Researcher: The target is a transcription factor from Halobacteria, and the binder is a nanobody.

Target sequence: MPESVEVVNVVGSGNLGRELDLDAVLQDIAGNSSIDSVDRTSQGITVRFSGETGTISLYRSGKYTIMGSDSVEGLHRTNETFLEILIEYGIIDGKNGYSVSVTNYVYSVDLDRDINITQLDIWLGEEAEYEPEQFPYIVYHPSDIDCTMTISASGKCVINTSVGEEAVNRVISKLKQQLDELQMQE

Starting nanobody: QVQLQESGGGLVQPGGSLRLSCAASGRTFGFYAMSWFRQAPGKEREFVAVAFSGTDIAFYADSVQGRFTVSRDDAKNTVYLQMNSLKPEDTAVYYCAIGYLSFRRSGPVYWGQGTQVTVSS

Structure prediction before any mutation:
Amino acid sequence: MPESVEVVNVVGSGNLGRELDLDAVLQDIAGNSSIDSVDRTSQGITVRFSGETGTISLYRSGKYTIMGSDSVEGLHRTNETFLEILIEYGIIDGKNGYSVSVTNYVYSVDLDRDINITQLDIWLGEEAEYEPEQFPYIVYHPSDIDCTMTISASGKCVINTSVGEEAVNRVISKLKQQLDELQMQE
Amino acid sequence: QVQLQESGGGLVQPGGSLRLSCAASGRTFGFYAMSWFRQAPGKEREFVAVAFSGTDIAFYADSVQGRFTVSRDDAKNTVYLQMNSLKPEDTAVYYCAIGYLSFRRSGPVYWGQGTQVTVSS
Repeated sequence: MPESVEVVNVVGSGNLGRELDLDAVLQDIAGNSSIDSVDRTSQGITVRFSGETGTISLYRSGKYTIMGSDSVEGLHRTNETFLEILIEYGIIDGKNGYSVSVTNYVYSVDLDRDINITQLDIWLGEEAEYEPEQFPYIVYHPSDIDCTMTISASGKCVINTSVGEEAVNRVISKLKQQLDELQMQE
Repeated sequence: QVQLQESGGGLVQPGGSLRLSCAASGRTFGFYAMSWFRQAPGKEREFVAVAFSGTDIAFYADSVQGRFTVSRDDAKNTVYLQMNSLKPEDTAVYYCAIGYLSFRRSGPVYWGQGTQVTVSS
């Protein structure tokens, strides 16, 4: 059965381009039917939406992040919902000029095999770091993409990267092939 | 510059529970991995648990598996450690740590000041 790389977090950022009175914003939007909750934190406000997984962190500077989206489409949908609410309460005039860009993706994958961490560290060479007294997992930096992959002995991996699923799938396929070769030599 | 502040340590009887938290400040986006380490008197610092951004996947040291649960709130850049069924062997200073958001370096780069956990009858 093919194993798939699963996107588990798409993080994006945007900027309203002006300073905000966060307490006033919170008071304005908290009762909106599309909002599940709005909470004041020490650094900003956190906005959670009904029926969406993305969460907004909005700062006094007008900068914001969207975390917890399960897709790029979901990230943009959350941004649209957020901007529409801000328009409704007169916080911004319209949606033109406001976009969200992806800053990073987090993926999960199961290699569906136990990993000899010491052996794999040696095999991957300079692309891998294994310092078990500090962190008892391989941290793998494939040379062809910007990513950090944490590999456990159970074969569970977590991947943080700026690139999309297609590039990550290629790295995973190559790693699986290398693992197949290593296990055949045993 | 990133700063980490642990809280929630204290004195507890064997079998008891504590919840530690650690808030990171100084950056506006989530960190890939947030971890807990501990150091008992006269021993080397050892890994306890790691939580990853956007997933329930977490890794644990064998000595705490099944008793401790790590979790995080990415919007608040905060990691938590729920410690149940505490044993005297869990007595240590607990540190939170985070790695770079850079895709070029691994392992913890920023460390907190630590919070003392003492399990004693």

How does the nanobody sit, numbering each chain sequentially?

Modeller: It lies across the target's strands and a neighbouring loop. Its CDR1 Tyr32 hydrogen-bonds to target Thr150 and the Val158 backbone. In CDR2, Phe52 and Ile57 rest against target Val158, Phe59 covers target Tyr137, Thr150, Ser152 and Lys156, and Ser53 hydrogen-bonds to target Asn9. Binder Phe47 and Val50 meet the target loop at Phe135, while framework Asp73 forms a salt bridge with target Arg48. All structures and binding effects here are computed, not measured.

Researcher: In the first round, does Gly54→Ala + Phe59→Tyr improve binding, or is it a liability?

Modeller: It's a predicted liability. The new CDR2 tyrosine keeps target Tyr137, reaches Val158 and hydrogen-bonds to the Lys156 backbone, but leaves Thr150 and Ser152. Binder Ala54 only grazes target Asn9, to which neighbouring Ser53 loses its hydrogen bond. Accommodating the hydroxyl may displace the ring. The starting design remains the parent sequence.

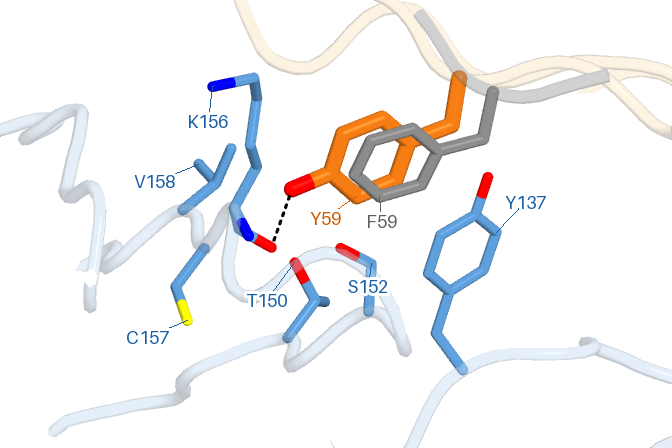
Phe59→Tyr, with the old side chain gray, the new one orange, and target residues including Tyr137, Lys156 and Val158 blue. These views use one predicted model apiece and draw its polar contacts as dashes; the text goes by what most predictions agree on, which may be fewer bonds.

Researcher: Would you expect Phe59→Leu + Leu101→Val + Pro108→Arg to loosen the binder's hold?

Modeller: Yes, the modelled hold loosens. Leu59 retains only target Tyr137, suggesting that leucine cannot span the patch the ring covers. In the shifted pose, CDR3 Val101 meets target Phe135, while binder Arg108 finds no lasting partner.

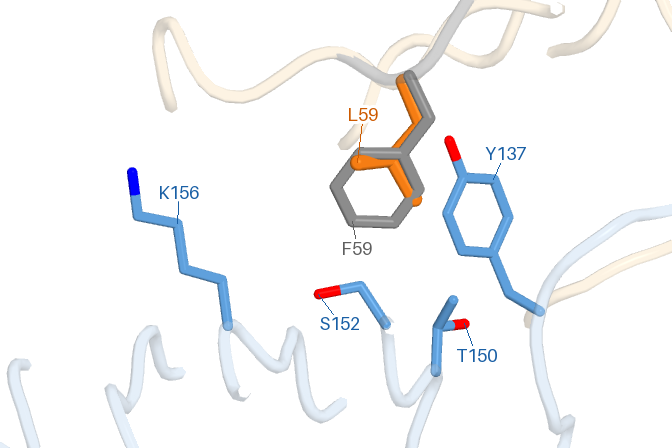
Phe59→Leu beside target Tyr137, Thr150, Ser152 and Lys156.

Researcher: Suppose Phe59→Gln + Leu101→Ser were introduced. What would happen to binding?

Modeller: It would probably weaken greatly. No reliable pose emerges, so the new contacts are unknown. Both mutations replace hydrophobic side chains with polar ones. Binder Leu101 only brushes target Asn160 in the parent sequence, so losing the broad Phe59 contact seems the likelier cause.

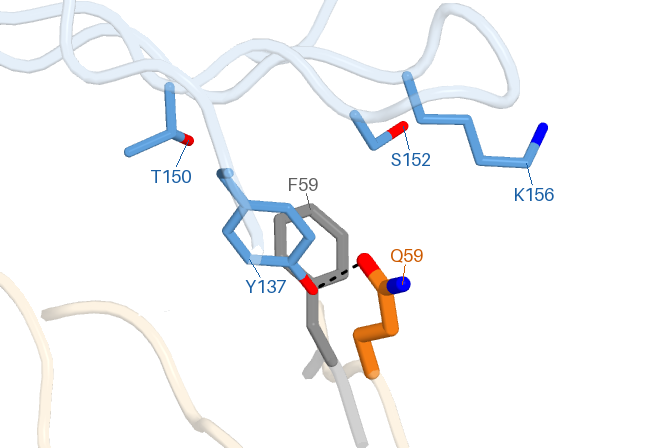
Phe59→Gln with target Tyr137, Thr150, Ser152 and Lys156.

Researcher: Does Tyr32→Phe + Phe52→Glu weaken the interaction?

Modeller: Yes, the predicted interaction is much weaker, and the binder's placement becomes uncertain. Phe32 lacks the hydroxyl for bonding to target Thr150 and the Val158 backbone. Glu52 puts a charge where a ring covers those same residues, and burying it would plausibly be costly.

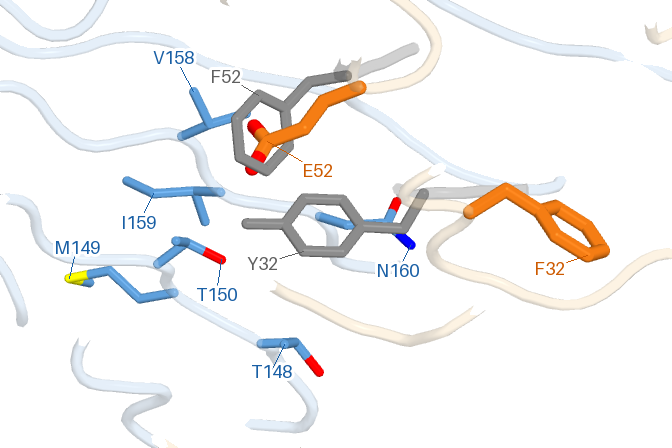
Tyr32→Phe + Phe52→Glu overlaid on the parent pose, near target Thr150, Val158 and Asn160.

Researcher: How would Gly54→Thr + Tyr100→Asp + Phe103→Ile change engagement with the target?

Modeller: It strengthens predicted engagement, and this becomes the parent sequence. The contacts don't explain why. CDR2 Thr54 skims target Gly68. In CDR3, position 100 has no stable contact before or after, and Ile103 brushes only target His141, whereas phenylalanine also grazes Asn104, Thr148 and Asn160. The pose shifts, with binder Ile57 replacing Thr55 against target Val8.

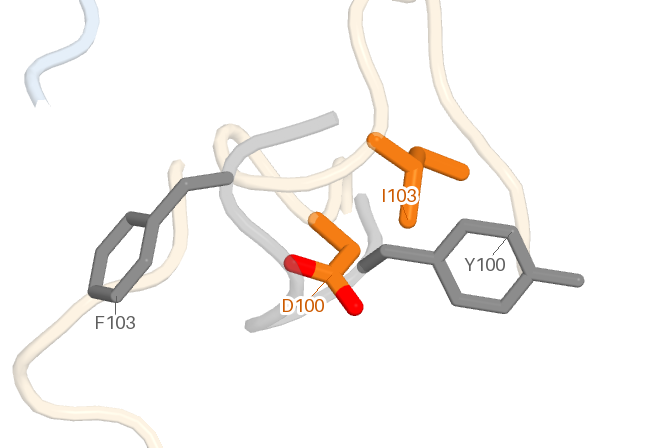
Phe103→Ile + Tyr100→Asp, with the old binder overlaid on the new pose and no target residue near enough to draw.

Researcher: What consequence does Gly30→Pro + Ile57→Val have for binding?

Modeller: Computed binding becomes stronger, and both mutations carry forward. CDR1 position 30, previously unengaged, makes a backbone hydrogen bond to target Asn104, perhaps because proline restrains the loop. The smaller Val57 keeps target Val8 and Val158, and binder Arg104 gains a hydrogen bond to the target's Glu126 backbone.

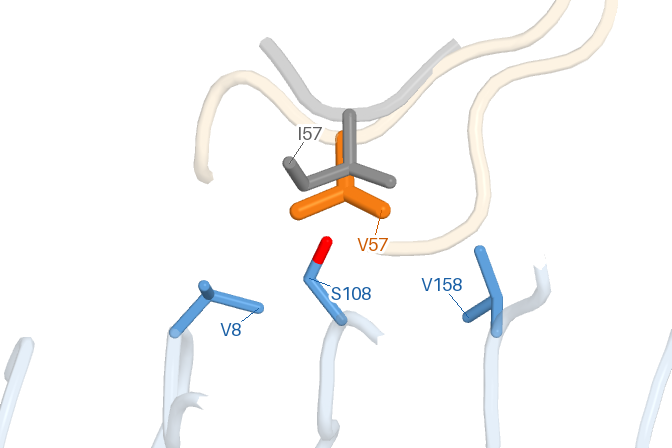
Ile57→Val beside target Val8, Ser108 and Val158.

Researcher: Does Phe31→Tyr + Ser53→Ala improve binding, or is it a liability?

Modeller: It's a large predicted liability. CDR1 Phe31 lies against target Asn104, Asn160, Thr161 and Ser162. In a shifted pose, tyrosine keeps only Asn160 and adds Val106. Ala53 gives up serine's contacts with target Asn9 and Val106. Either the added hydroxyl or the removed one could be responsible.

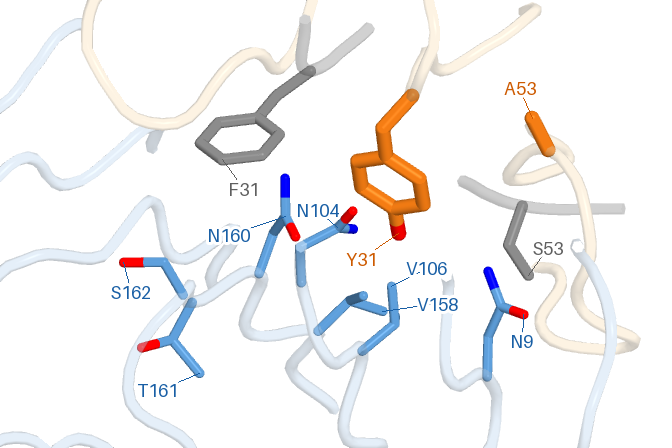
Phe31→Tyr + Ser53→Ala near target Asn9, Asn104, Val106 and Asn160.

Researcher: Would you expect Pro30→Gly + Phe59→Tyr to loosen the hold?

Modeller: Yes, the modelled hold loosens sharply. Gly30 loses the backbone bond to target Asn104. Tyr59 hydrogen-bonds to target Thr150 and the Lys156 and Val158 backbones, but its close packing shrinks to Tyr137 as the pose moves. The added hydrogen bonds apparently don't repay these losses.

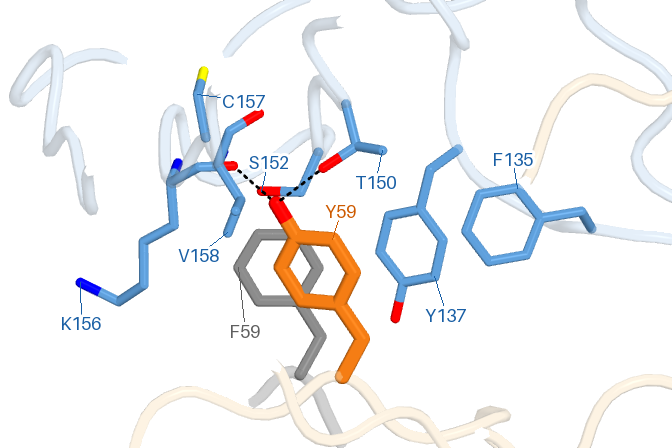
Phe59→Tyr among target Tyr137, Thr150, Lys156 and Val158.

Researcher: Suppose the binder carried Leu101→Trp + Arg105→Thr. What would happen?

Modeller: Binding would probably be far weaker. In the current parent sequence, Leu101 nestles against target Thr148 and Asn160 while its backbone bonds to His141 and Thr148. Tryptophan instead engages Val106, Thr150, Val158 and Asn160, so its bulk may push CDR3 out of place. Binder Arg104 loses its bond to target Glu126, and position 105 stays marginal.

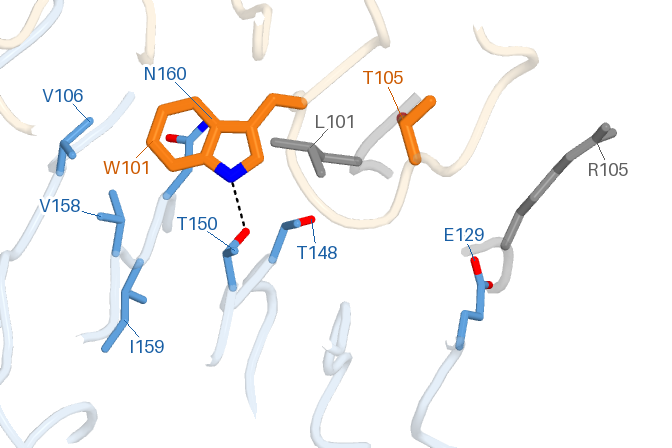
Leu101→Trp + Arg105→Thr with target Glu129, Thr148, Thr150, Val158 and Asn160.

Researcher: Does Leu101→Ile + Arg104→Ser + Gly107→Ser weaken the interaction?

Modeller: Yes, it is predicted to weaken severely. Ile101 loses leucine's packing and backbone bonds, possibly because branching near the backbone fits poorly here. The short Ser104 only skims target Glu129, giving up arginine's contacts with Glu126 and His141. Ser107 loses glycine's faint touch on target Phe135.

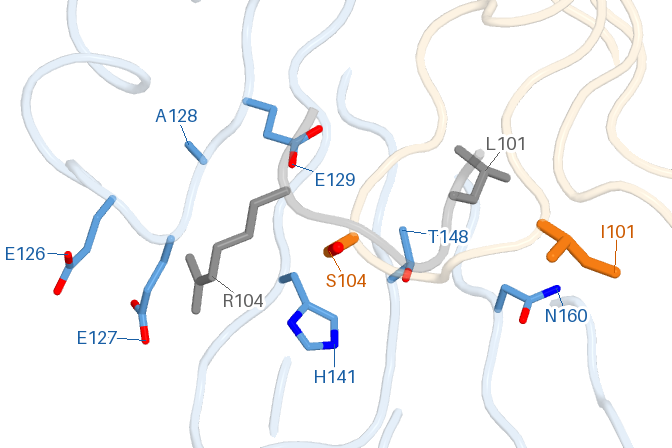
Arg104→Ser + Leu101→Ile near target Glu126, Glu129, His141 and Thr148.

Researcher: How would Phe52→Asn + Arg104→Asn change engagement?

Modeller: It greatly weakens computed engagement, leaving no dependable pose. Asn52 removes the ring covering target Thr150 and Val158, and binder position 104 loses its reach and positive charge beside the acidic stretch around target Glu126. Either loss could matter.

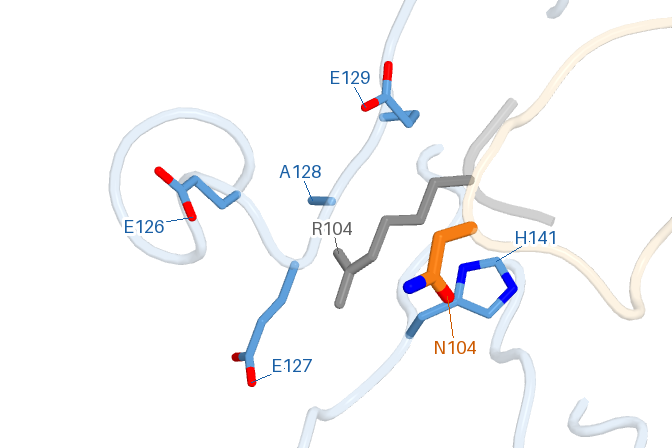
Arg104→Asn overlaid on the parent pose, near target Glu126, Glu127, Glu129 and His141.

Researcher: What consequence does Gly99→Arg + Ile103→Phe have?

Modeller: Predicted binding becomes weaker. CDR3 Arg99 gains a salt bridge to target Glu129 and contact with Phe135, where glycine has neither. Phe103 trades a backbone bond to target His141 for one to Cys147, and lies against Asp146, Thr161 and Ser162. The pose shifts, however, parting binder Val50 from target Phe135 and binder Phe59 from target Ser152, which may outweigh the gains.

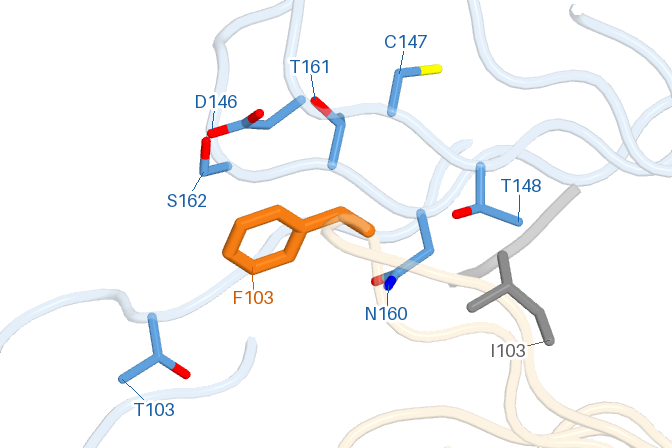
Ile103→Phe near target Asp146, Cys147 and Thr161, with the old binder overlaid on the new pose.

Researcher: Suppose Gly99→Leu + Ser102→Gly were introduced. What would happen to binding?

Modeller: It would likely improve, and this becomes the parent sequence. Leu99 adds a hydrophobic contact with target Phe135, while Gly102, like the serine it replaces, only grazes target His141 and Thr148. Covering that ring without moving the binder is a plausible explanation, though glycine's flexibility may contribute.

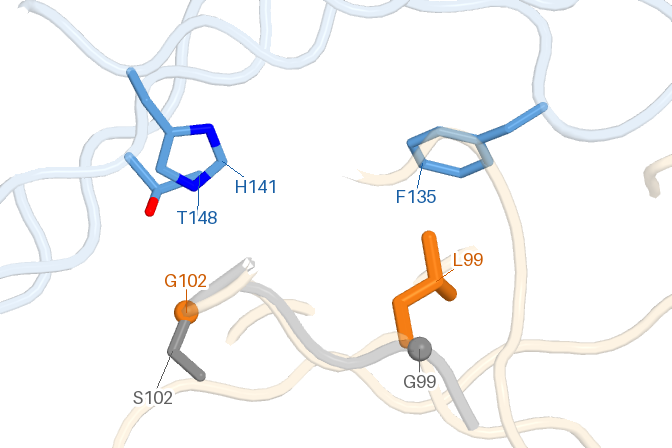
Ser102→Gly + Gly99→Leu with target Phe135, His141 and Thr148.

Researcher: Does Phe59→Ile + Leu99→Thr + Ile103→Leu weaken the interaction?

Modeller: Yes, the modelled interaction is far weaker. Ile59 reaches only target Pro136 and Tyr137, abandoning the strands. Thr99 loses target Phe135, and Leu103 loses the backbone bond to target His141. The pose shifts and binder Phe31 sheds contacts too, so the damage appears spread across all three loops.

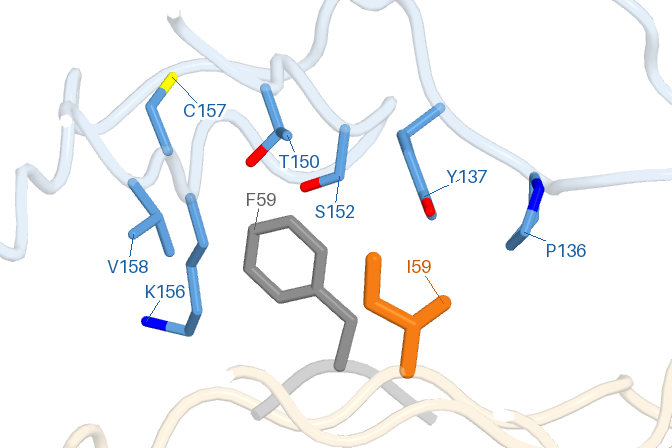
Phe59→Ile beside target Pro136, Tyr137, Thr150 and Val158.

Researcher: How would Pro30→Gly + Leu99→Ala + Ile103→Phe change engagement?

Modeller: It weakens predicted engagement greatly. Gly30 loses its bond to target Asn104, and Ala99 no longer reaches target Phe135. Phe103 gains backbone bonds and settles against target Asn104, Thr161 and Ser162, which binder Phe31 vacates in the shifted pose. The two rings may compete for that patch.

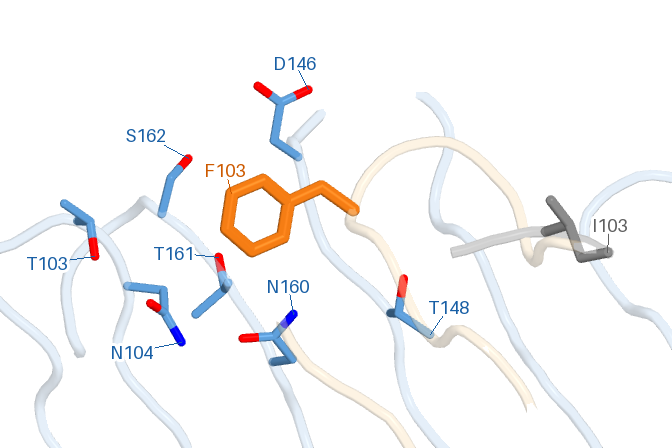
Ile103→Phe near target Asn104, Thr161 and Ser162, with the old binder overlaid on the new pose.

Researcher: Which design comes out best overall?

Modeller: The one combining Gly30→Pro + Gly54→Thr + Ile57→Val + Gly99→Leu + Tyr100→Asp + Ser102→Gly + Phe103→Ile. It is predicted to bind far better than the start, with a confidently modelled interface.

Final sequence: QVQLQESGGGLVQPGGSLRLSCAASGRTFPFYAMSWFRQAPGKEREFVAVAFSTTDVAFYADSVQGRFTVSRDDAKNTVYLQMNSLKPEDTAVYYCAILDLGIRRSGPVYWGQGTQVTVSS

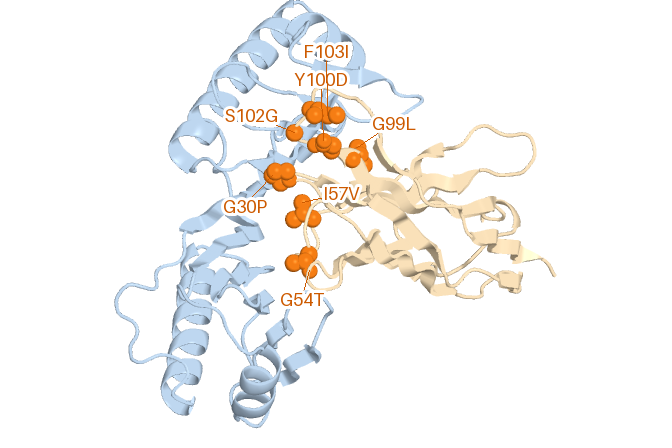
The final complex, with the target pale blue, the binder pale orange and side chains that differ from the start as orange spheres.

Researcher: What does this target want from a binder?

Modeller: Every round combines mutations, so individual preferences are inferences. The predictions favor phenylalanines at binder positions 52 and 59, over the target's Thr150 and Val158 surface, and at 31, beside target Asn160 to Ser162. Target Phe135 suits hydrophobic partners, here binder Phe47, Val50 and Leu99. Backbone hydrogen bonds also appear useful: binder Pro30 to target Asn104, and binder Leu101 and Ile103 to target His141. A long, positive side chain at binder position 104 suits the target's acidic edge.

The predictions argue against polar or aliphatic replacements at binder position 59, polar ones at 52, an added hydroxyl at 31, glycine at 30, reshaping Leu101 and an aromatic ring at 103. They favor additions that preserve the existing packing over new hydrogen bonds or salt bridges gained at its expense.